Designing a minibinder against DedD

The binder covers a surface of the bacterial cell division protein DedD made of helices and neighbouring loops, where leucine, isoleucine and alanine side chains lie among charged ones. The structures and outcomes described here all come from computation, and none has been measured in the lab.

Target sequence: MDNRPDWDTYYLGIAAAVAKRGECSRRQVGAVIVKDHTIIATGYNGAPPGQPSCLEGACPRARSGAEPGKGYAESGCTAVHAETNAIIRAGRDRCLGATLYCTEQPCELCTSLVAAAGIAHVVVRRA

Starting binder, 83 residues: PESFPAVLAEPGFRDILFDPELIRALHEYSDIFEESDDPEEVAEAAERIVRFFEENGLTDEPIVQKLMRVLAREVEEHRRAHQ

A model of the two together, with the target as the first chain:
């Protein structure tokens, strides 16, 4: 008897675990890129490598507590999106034909970047 | 009219896409455009994208020229909407 989750449930579970490392006090997002049942890369929202994170006080939004939409320099988020970090880590050639699993729906920009990277399928965790 | 993100999905951008500095500038612009009511913040974010292309010698690429035209239009549209 096979009680294992299906592949989509499995990789979304991994994306959820990745999300726990998210570097934003307001949102934690995780992404996993898979090709031929092999994890190519993971990504969570956070500062670029070698830079301080929102949790370390680098993000204006985290420092200010201000509402979004006013004075972005003082209230904006500087974290790189999870799906984008995963794409960067995977690299162009490894994204071609892959599936992206993400804990939240990619924004319009990330959707376009995912397409540009040649990712064939996007699977999002249901809310 | 084509949006800024839609141009990025075009085939000509695939070879340019994977520079972390560019991707960060694109995300900052997208977030500022959607979240800020200050046209100067939007214009400054767009300038950072254009500066990346200039500093990397990419301004002669047809897809980059198209993106720059779309950015200029969106900056002006934001300015008019938030006067």
């Amino acid at each position: 008897m096979d009680n294992r989750p299906d592949w989509d449930t499995y990789y979304l579970g991994i994306a959820a675990a990745v999300a726990k490392r998210g570097e934003c006090s307001r949102r934690q997002v995780g992404a996993v890129i898979v090709k031929d049942h092999t994890i190519i890369a993971t990504g969570y929202n956070g500062a670029p490598p070698g830079q301080p994170s929102c949790l370390e006080g680098a993000c204006p939004r985290a420092r200010s507590g201000a509402e979004p939409g006013k004075g972005y320099a003082e209230s904006g988020c500087t974290a790189v999106h999870a799906e984008t970090n995963a794409i960067i880590r995977a690299g162009r050639d490894r994204c071609l034909g892959a599936t992206l699993y993400c804990t939240e729906q990619p924004c319009e920009l990330c959707t376009s970047l995912v397409a540009a990277a040649g990712i064939a399928h996007v699977v999002v965790r249901r809310a | 009219p084509e949006s800024f993100p839609a141009v990025l999905a075009e085939p000509g951008f695939r070879d340019i896409l994977f520079d972390p500095e560019l991707i960060r500038a694109l995300h900052e612009y997208s977030d500022i455009f959607e979240e800020s009511d200050d046209p100067e913040e939007v214009a400054e974010a767009a300038e950072r994208i254009v500066r990346f292309f200039e500093e990397n010698g990419l301004t002669d690429e047809p897809i980059v020229q198209k993106l720059m035209r779309v950015l200029a239009r969106e900056v002006e549209e934001h300015r008019r909407a938030h006067q």

A script chooses the mutations, all of them in the binder. Each mutant is built on the best design so far, the incumbent, and compared with it.

1. Q: What do P5Y and E35H do together? A: Predicted affinity is higher, and this mutant becomes the incumbent. In helix 1, Y5 keeps proline's packing on target E108 and L109 and its backbone hydrogen bond to S112. In helix 3, H35 gives up a salt bridge to target R61 and a backbone hydrogen bond to G69. Binder I23 and H27 both gain target V80, though H27 loses its hydrogen bond to T84. Tyrosine may cover more surface, but neither mutation can be credited separately.

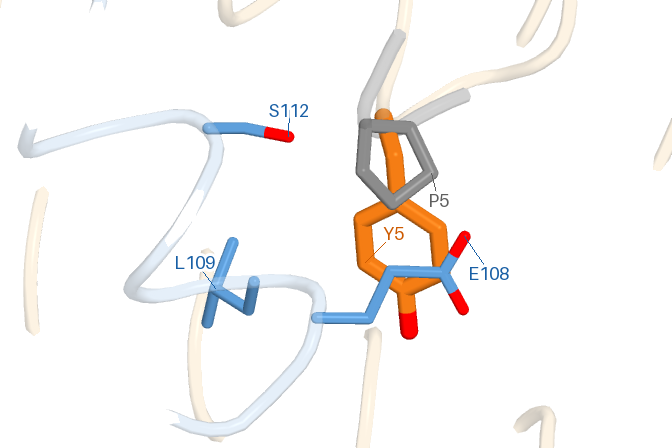
P5Y beside target E108, L109 and S112, with the old side chain gray, the new one orange and target residues blue. Each close-up shows one of several predicted models, with close polar atoms joined by dashes; the description keeps to bonds found in a majority of the models.

2. Q: How does S36V, in a loop, compare? A: The modelled interaction is about as strong, so the incumbent stays. Neither serine nor valine makes steady contact with the target, which probably leaves the added hydrophobic surface unused.

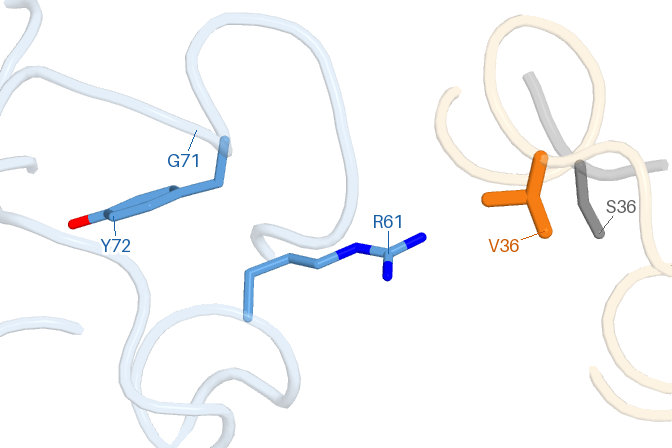
S36V with target R61, G71 and Y72.

3. Q: What comes of pairing L26H with I32V in helix 3? A: Predicted affinity is far lower, and both are discarded. In the incumbent, L26 grazes target L109 and L113, while I32 rests against Y72. The mutant has no reliable bound structure to inspect. A polar histidine beside two leucines is a plausible culprit, but the shorter valine could also contribute.

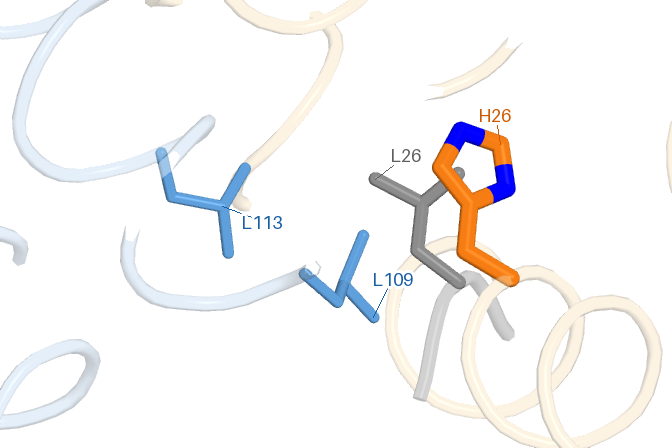
L26H with target L109 and L113.

4. Q: How do L17I and H27W fare? A: Predicted affinity hardly moves, and neither is kept. Loop residue I17 adds target L113 to leucine's contacts with A116 and A117. In helix 3, W27 retains target H81 and L109 but trades V80 and T84 for C107 and C110. Binder L8 also settles against target S112 and L113. Gains and losses may cancel.

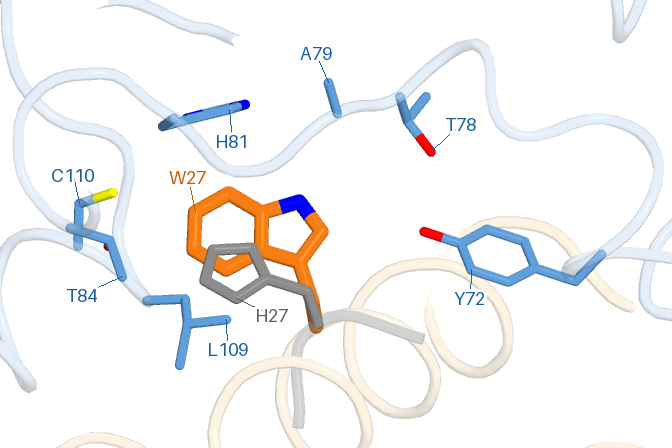
H27W among target residues including H81, T84, L109 and C110.

5. Q: What happens with L8Q in helix 1? A: The modelled interaction gets much weaker, so leucine stays. L8 only brushes target L109, S112 and A116, yet with glutamine no dependable binding pose emerges. Such light contacts do not explain the drop. A polar amide may be unwelcome here, or may disturb the binder's own packing.

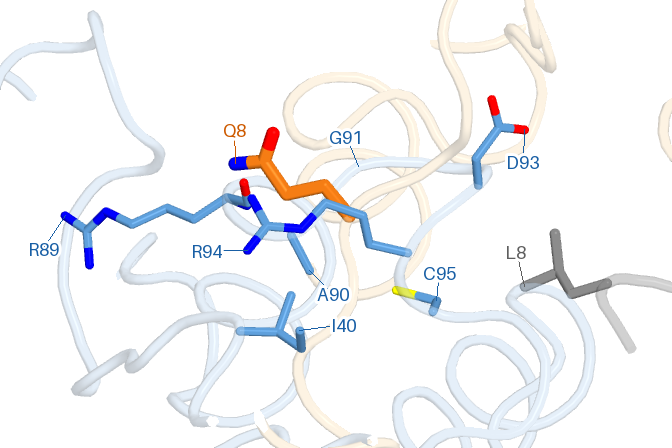
L8Q, laid onto the earlier design's pose, with target residues including R89, A90, G91 and D93.

6. Q: What about E44Q in helix 4? A: Predicted affinity is essentially unchanged, and the incumbent stands. Neither side chain touches the target consistently, so removing the charge seems to matter little.

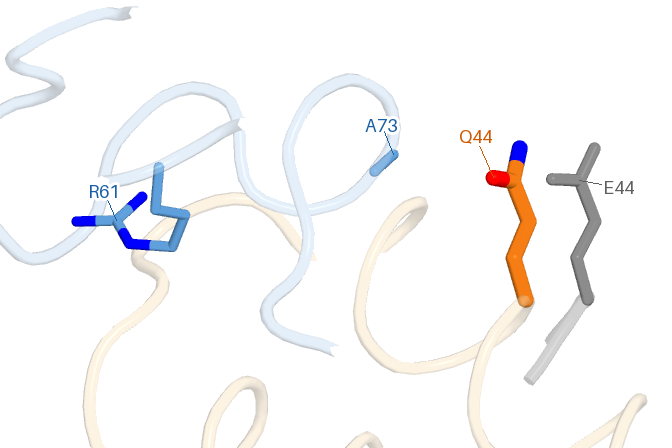
E44Q with target R61 and A73.

7. Q: What is the effect of E28A in helix 3? A: The modelled interaction holds roughly level, and the mutation is set aside. Alanine loses glutamate's packing against target T78, and binder I23 and H27 slip off V80. These contacts appear to contribute little in this design.

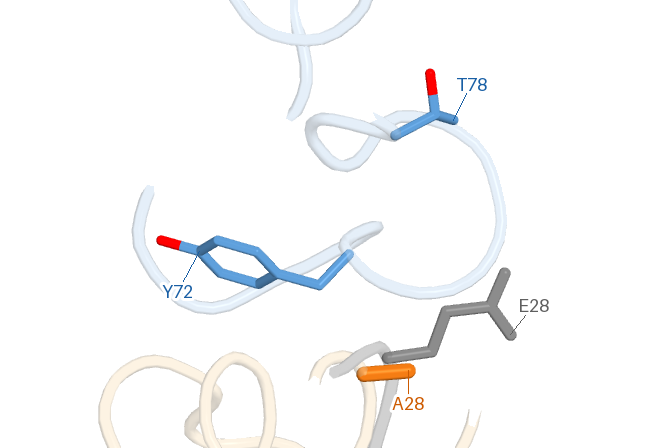
E28A with target Y72 and T78.

8. Q: Where does H27F take the design? A: The modelled interaction gets stronger, giving a new incumbent. F27 keeps histidine's contacts with target V80, H81, T84 and L109 and adds C110 and L113, while binder S30 leaves L109. Histidine had already lost its hydrogen bond here, so a nonpolar ring probably suits this largely hydrophobic pocket better. The bulkier tryptophan, tried only alongside L17I, lacked the V80 and T84 contacts.

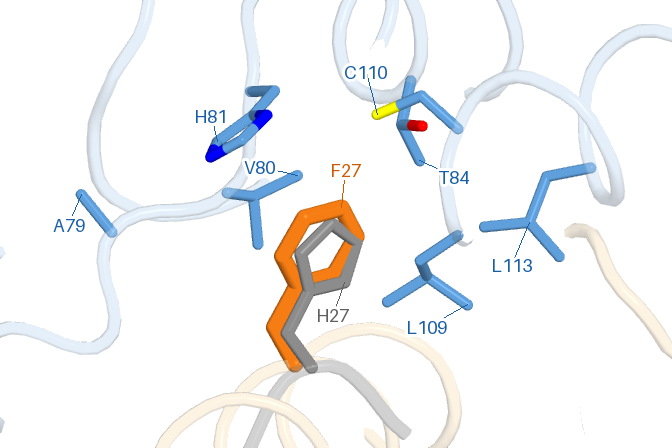
H27F among target V80, H81, T84, L109, C110 and L113.

9. Q: How does the loop mutation D37E perform? A: There is no clear shift in predicted affinity, so it is not adopted. D37 has no steady target partner in the incumbent, whereas E37 forms a backbone-to-backbone hydrogen bond with target G69. An extra bond in a loop need not bring a net gain.

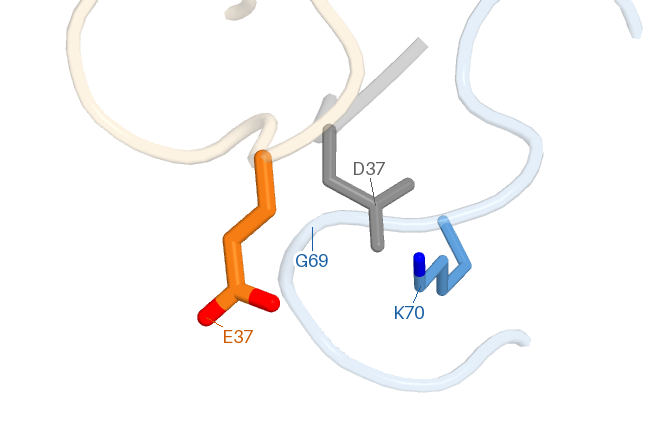
D37E with target G69 and K70.

10. Q: What follows from F18L, in the loop after helix 2? A: Predicted affinity is much lower, and phenylalanine stays. F18 lies against target I87, G91, R92 and C95, but leucine reaches only G91 and R92. Although binder L17 gains target L113, F13 loses it, and binder R14 loses its hydrogen bonds to the target backbone at R92 and A117. The ring seems to fill this site and steady its neighbours.

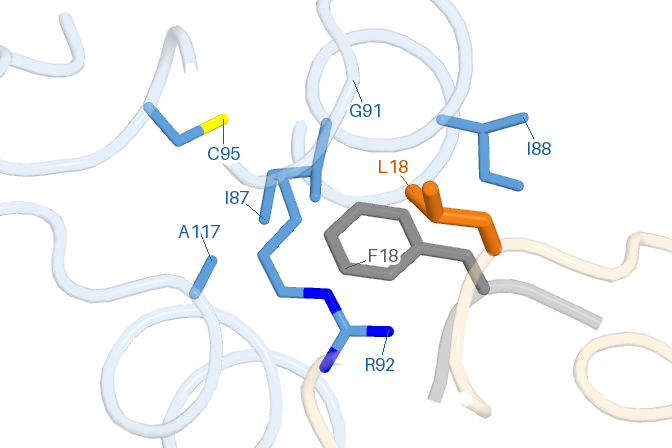
F18L among target I87, G91, R92 and C95.

11. Q: What do F13W and I23F do as a pair? A: The modelled interaction gets weaker, and both are dropped. In helix 2, F13 sits on target L113 and A116, whereas W13 merely skims A116. In helix 3, F23 keeps target T84, I88 and L113 but loses V80. Binder L17, F18 and P20 lose target A117, C95 and P48, respectively. Extra bulk may unseat the interface, though either mutation could be responsible.

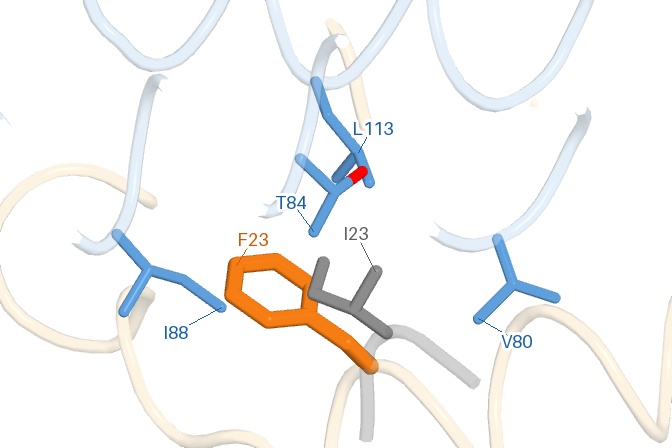
I23F with target V80, T84, I88 and L113.

12. Q: How does L17M turn out? A: Predicted affinity is higher, and the mutant takes over as incumbent. M17 keeps target A116 and A117 and extends to L113, while binder D31 and I32 let go of target Y72. Isoleucine also reached L113, with no net gain when paired with H27W, so that contact may not be the whole story. Methionine's flexible, unbranched chain may simply fit better.

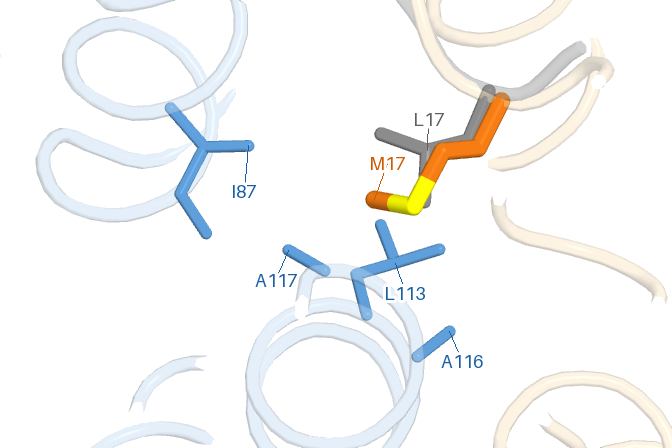
L17M with target I87, L113, A116 and A117.

13. Q: What about A6N with L8A, both in helix 1? A: The modelled interaction is much the same, and the incumbent remains. Position 6 stays off the target. A8 touches target L109, S112 and A116 lightly, as leucine did, and also skims L113. Elsewhere, binder F4 gains target L109, while binder R14 loses its hydrogen bond to A117. Tolerance of alanine suggests that glutamine's trouble came from its polarity more than from losing leucine's bulk.

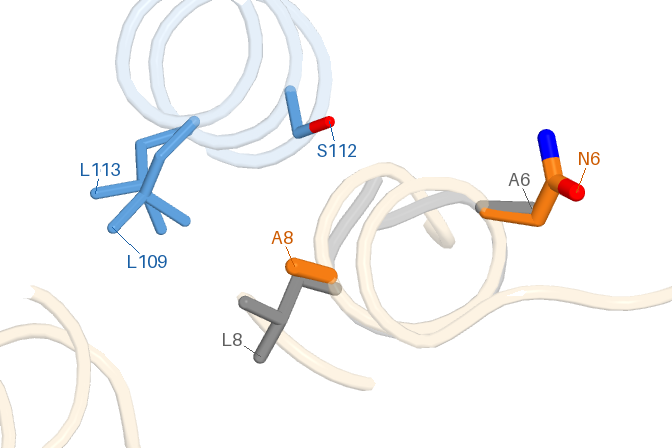
L8A and A6N with target L109, S112 and L113.

14. Q: How does I23M compare? A: Predicted affinity stays about level, so isoleucine is retained. Methionine holds target T84, I88 and L113 but not V80. Binder P20 gains target I88 and binder D31 regains Y72, while F13 loses target A116. The site appears to accept another aliphatic side chain.

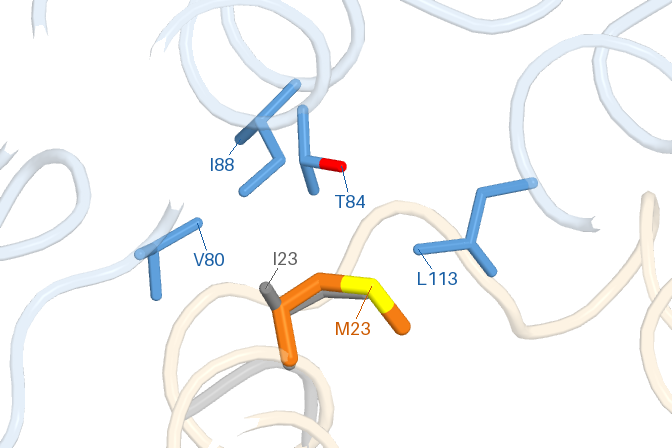
I23M with target V80, T84, I88 and L113.

15. Q: What does P1G do at the N-terminus? A: It leaves the modelled interaction about where it was and is not carried forward. Neither residue has a steady target contact, and small shifts elsewhere, such as binder R24 meeting target T78, bring no evident benefit.

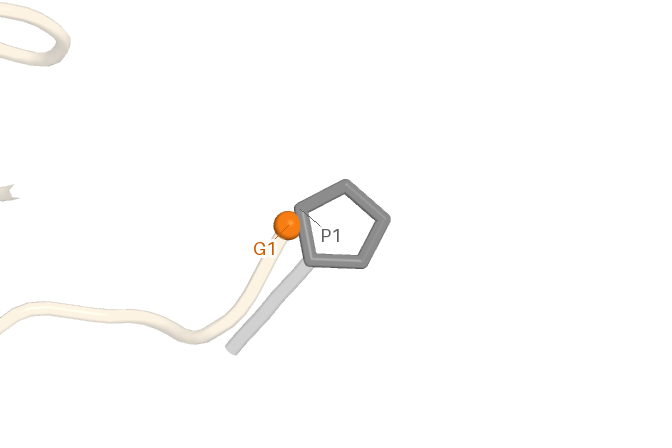
P1G, with no target residue close enough to be drawn.

16. Q: What is the result of I23Y? A: Predicted affinity is far lower, and the incumbent holds. Tyrosine touches the same target residues as isoleucine, V80, T84, I88 and L113, so contacts at this position do not explain the loss. Binder F13 loses target A116, and binder R24 loses its hydrogen bond to Q51. Given the results with methionine and the pair containing phenylalanine, a rigid ring may crowd the site, and burying a hydroxyl could add to the cost.

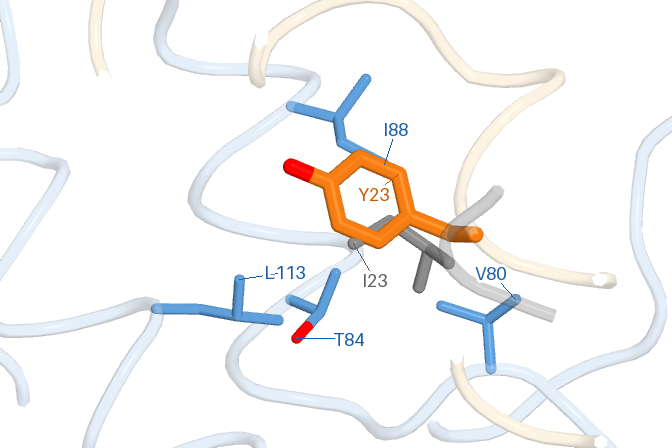
I23Y with target V80, T84, I88 and L113.

17. Q: What does E28R do? A: The modelled interaction is neither clearly stronger nor weaker, so glutamate stays. E28 only grazes target T78, whereas arginine hydrogen-bonds to the backbone of Y72 and A73. Binder I32, H35 and S36 also meet target Y72, but binder R24 loses its bond to Q51. As with alanine, the identity of this side chain seems to matter little.

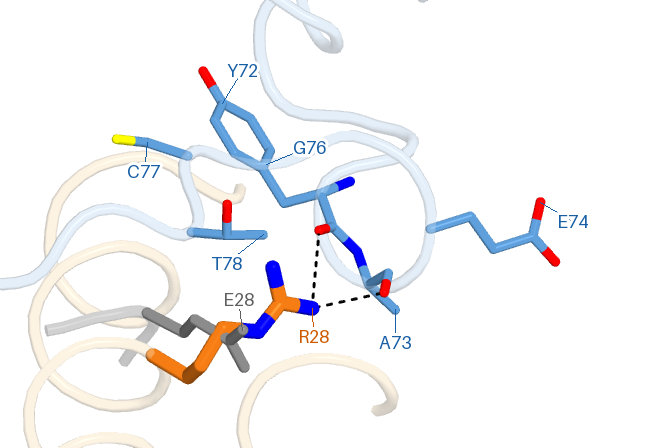
E28R with target residues including Y72, A73 and T78.

The best design overall carries P5Y, E35H, H27F and L17M. Its predicted affinity is far higher than the starting binder's, and its interface is modelled with confidence.

Final binder: PESFYAVLAEPGFRDIMFDPELIRALFEYSDIFEHSDDPEEVAEAAERIVRFFEENGLTDEPIVQKLMRVLAREVEEHRRAHQ

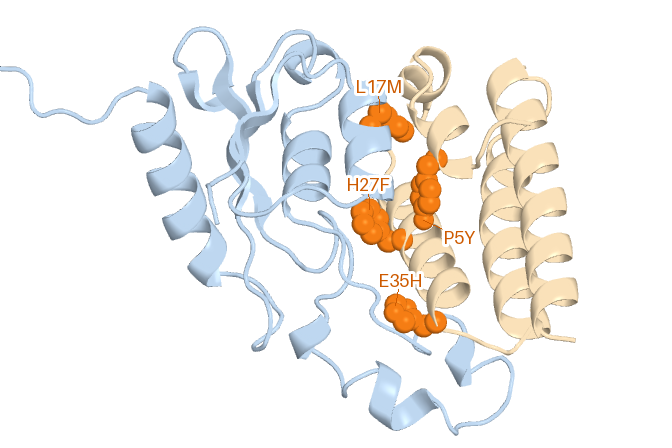
The whole final complex, with the target pale blue, the binder pale orange and side chains that differ from the start as orange spheres.

What does this target want? The predictions favor well-fitted nonpolar side chains against its helices. That means phenylalanine at binder position 27, in the pocket lined by target V80, H81, T84, L109, C110 and L113, and phenylalanine at 18, against I87, G91, R92 and C95. They favor methionine at 17, across target L113, A116 and A117, and isoleucine or methionine at 23, over T84 and I88.

Binder F13 and Y5 extend this packing, although tyrosine's own contribution is never isolated. Polar contacts complete the modelled interface: binder R14 bonds to the target backbone at R92 and A117, binder D15 forms a salt bridge with R92, and binder R24 bonds to Q51.

The predictions argue against shrinking F18 to leucine, placing tyrosine at 23 or putting glutamine at 8. The pairs L26H with I32V and F13W with I23F also fare poorly. New contacts around target G69 and Y72 bring little predicted benefit, as do the mutations tried at positions that stay clear of the target.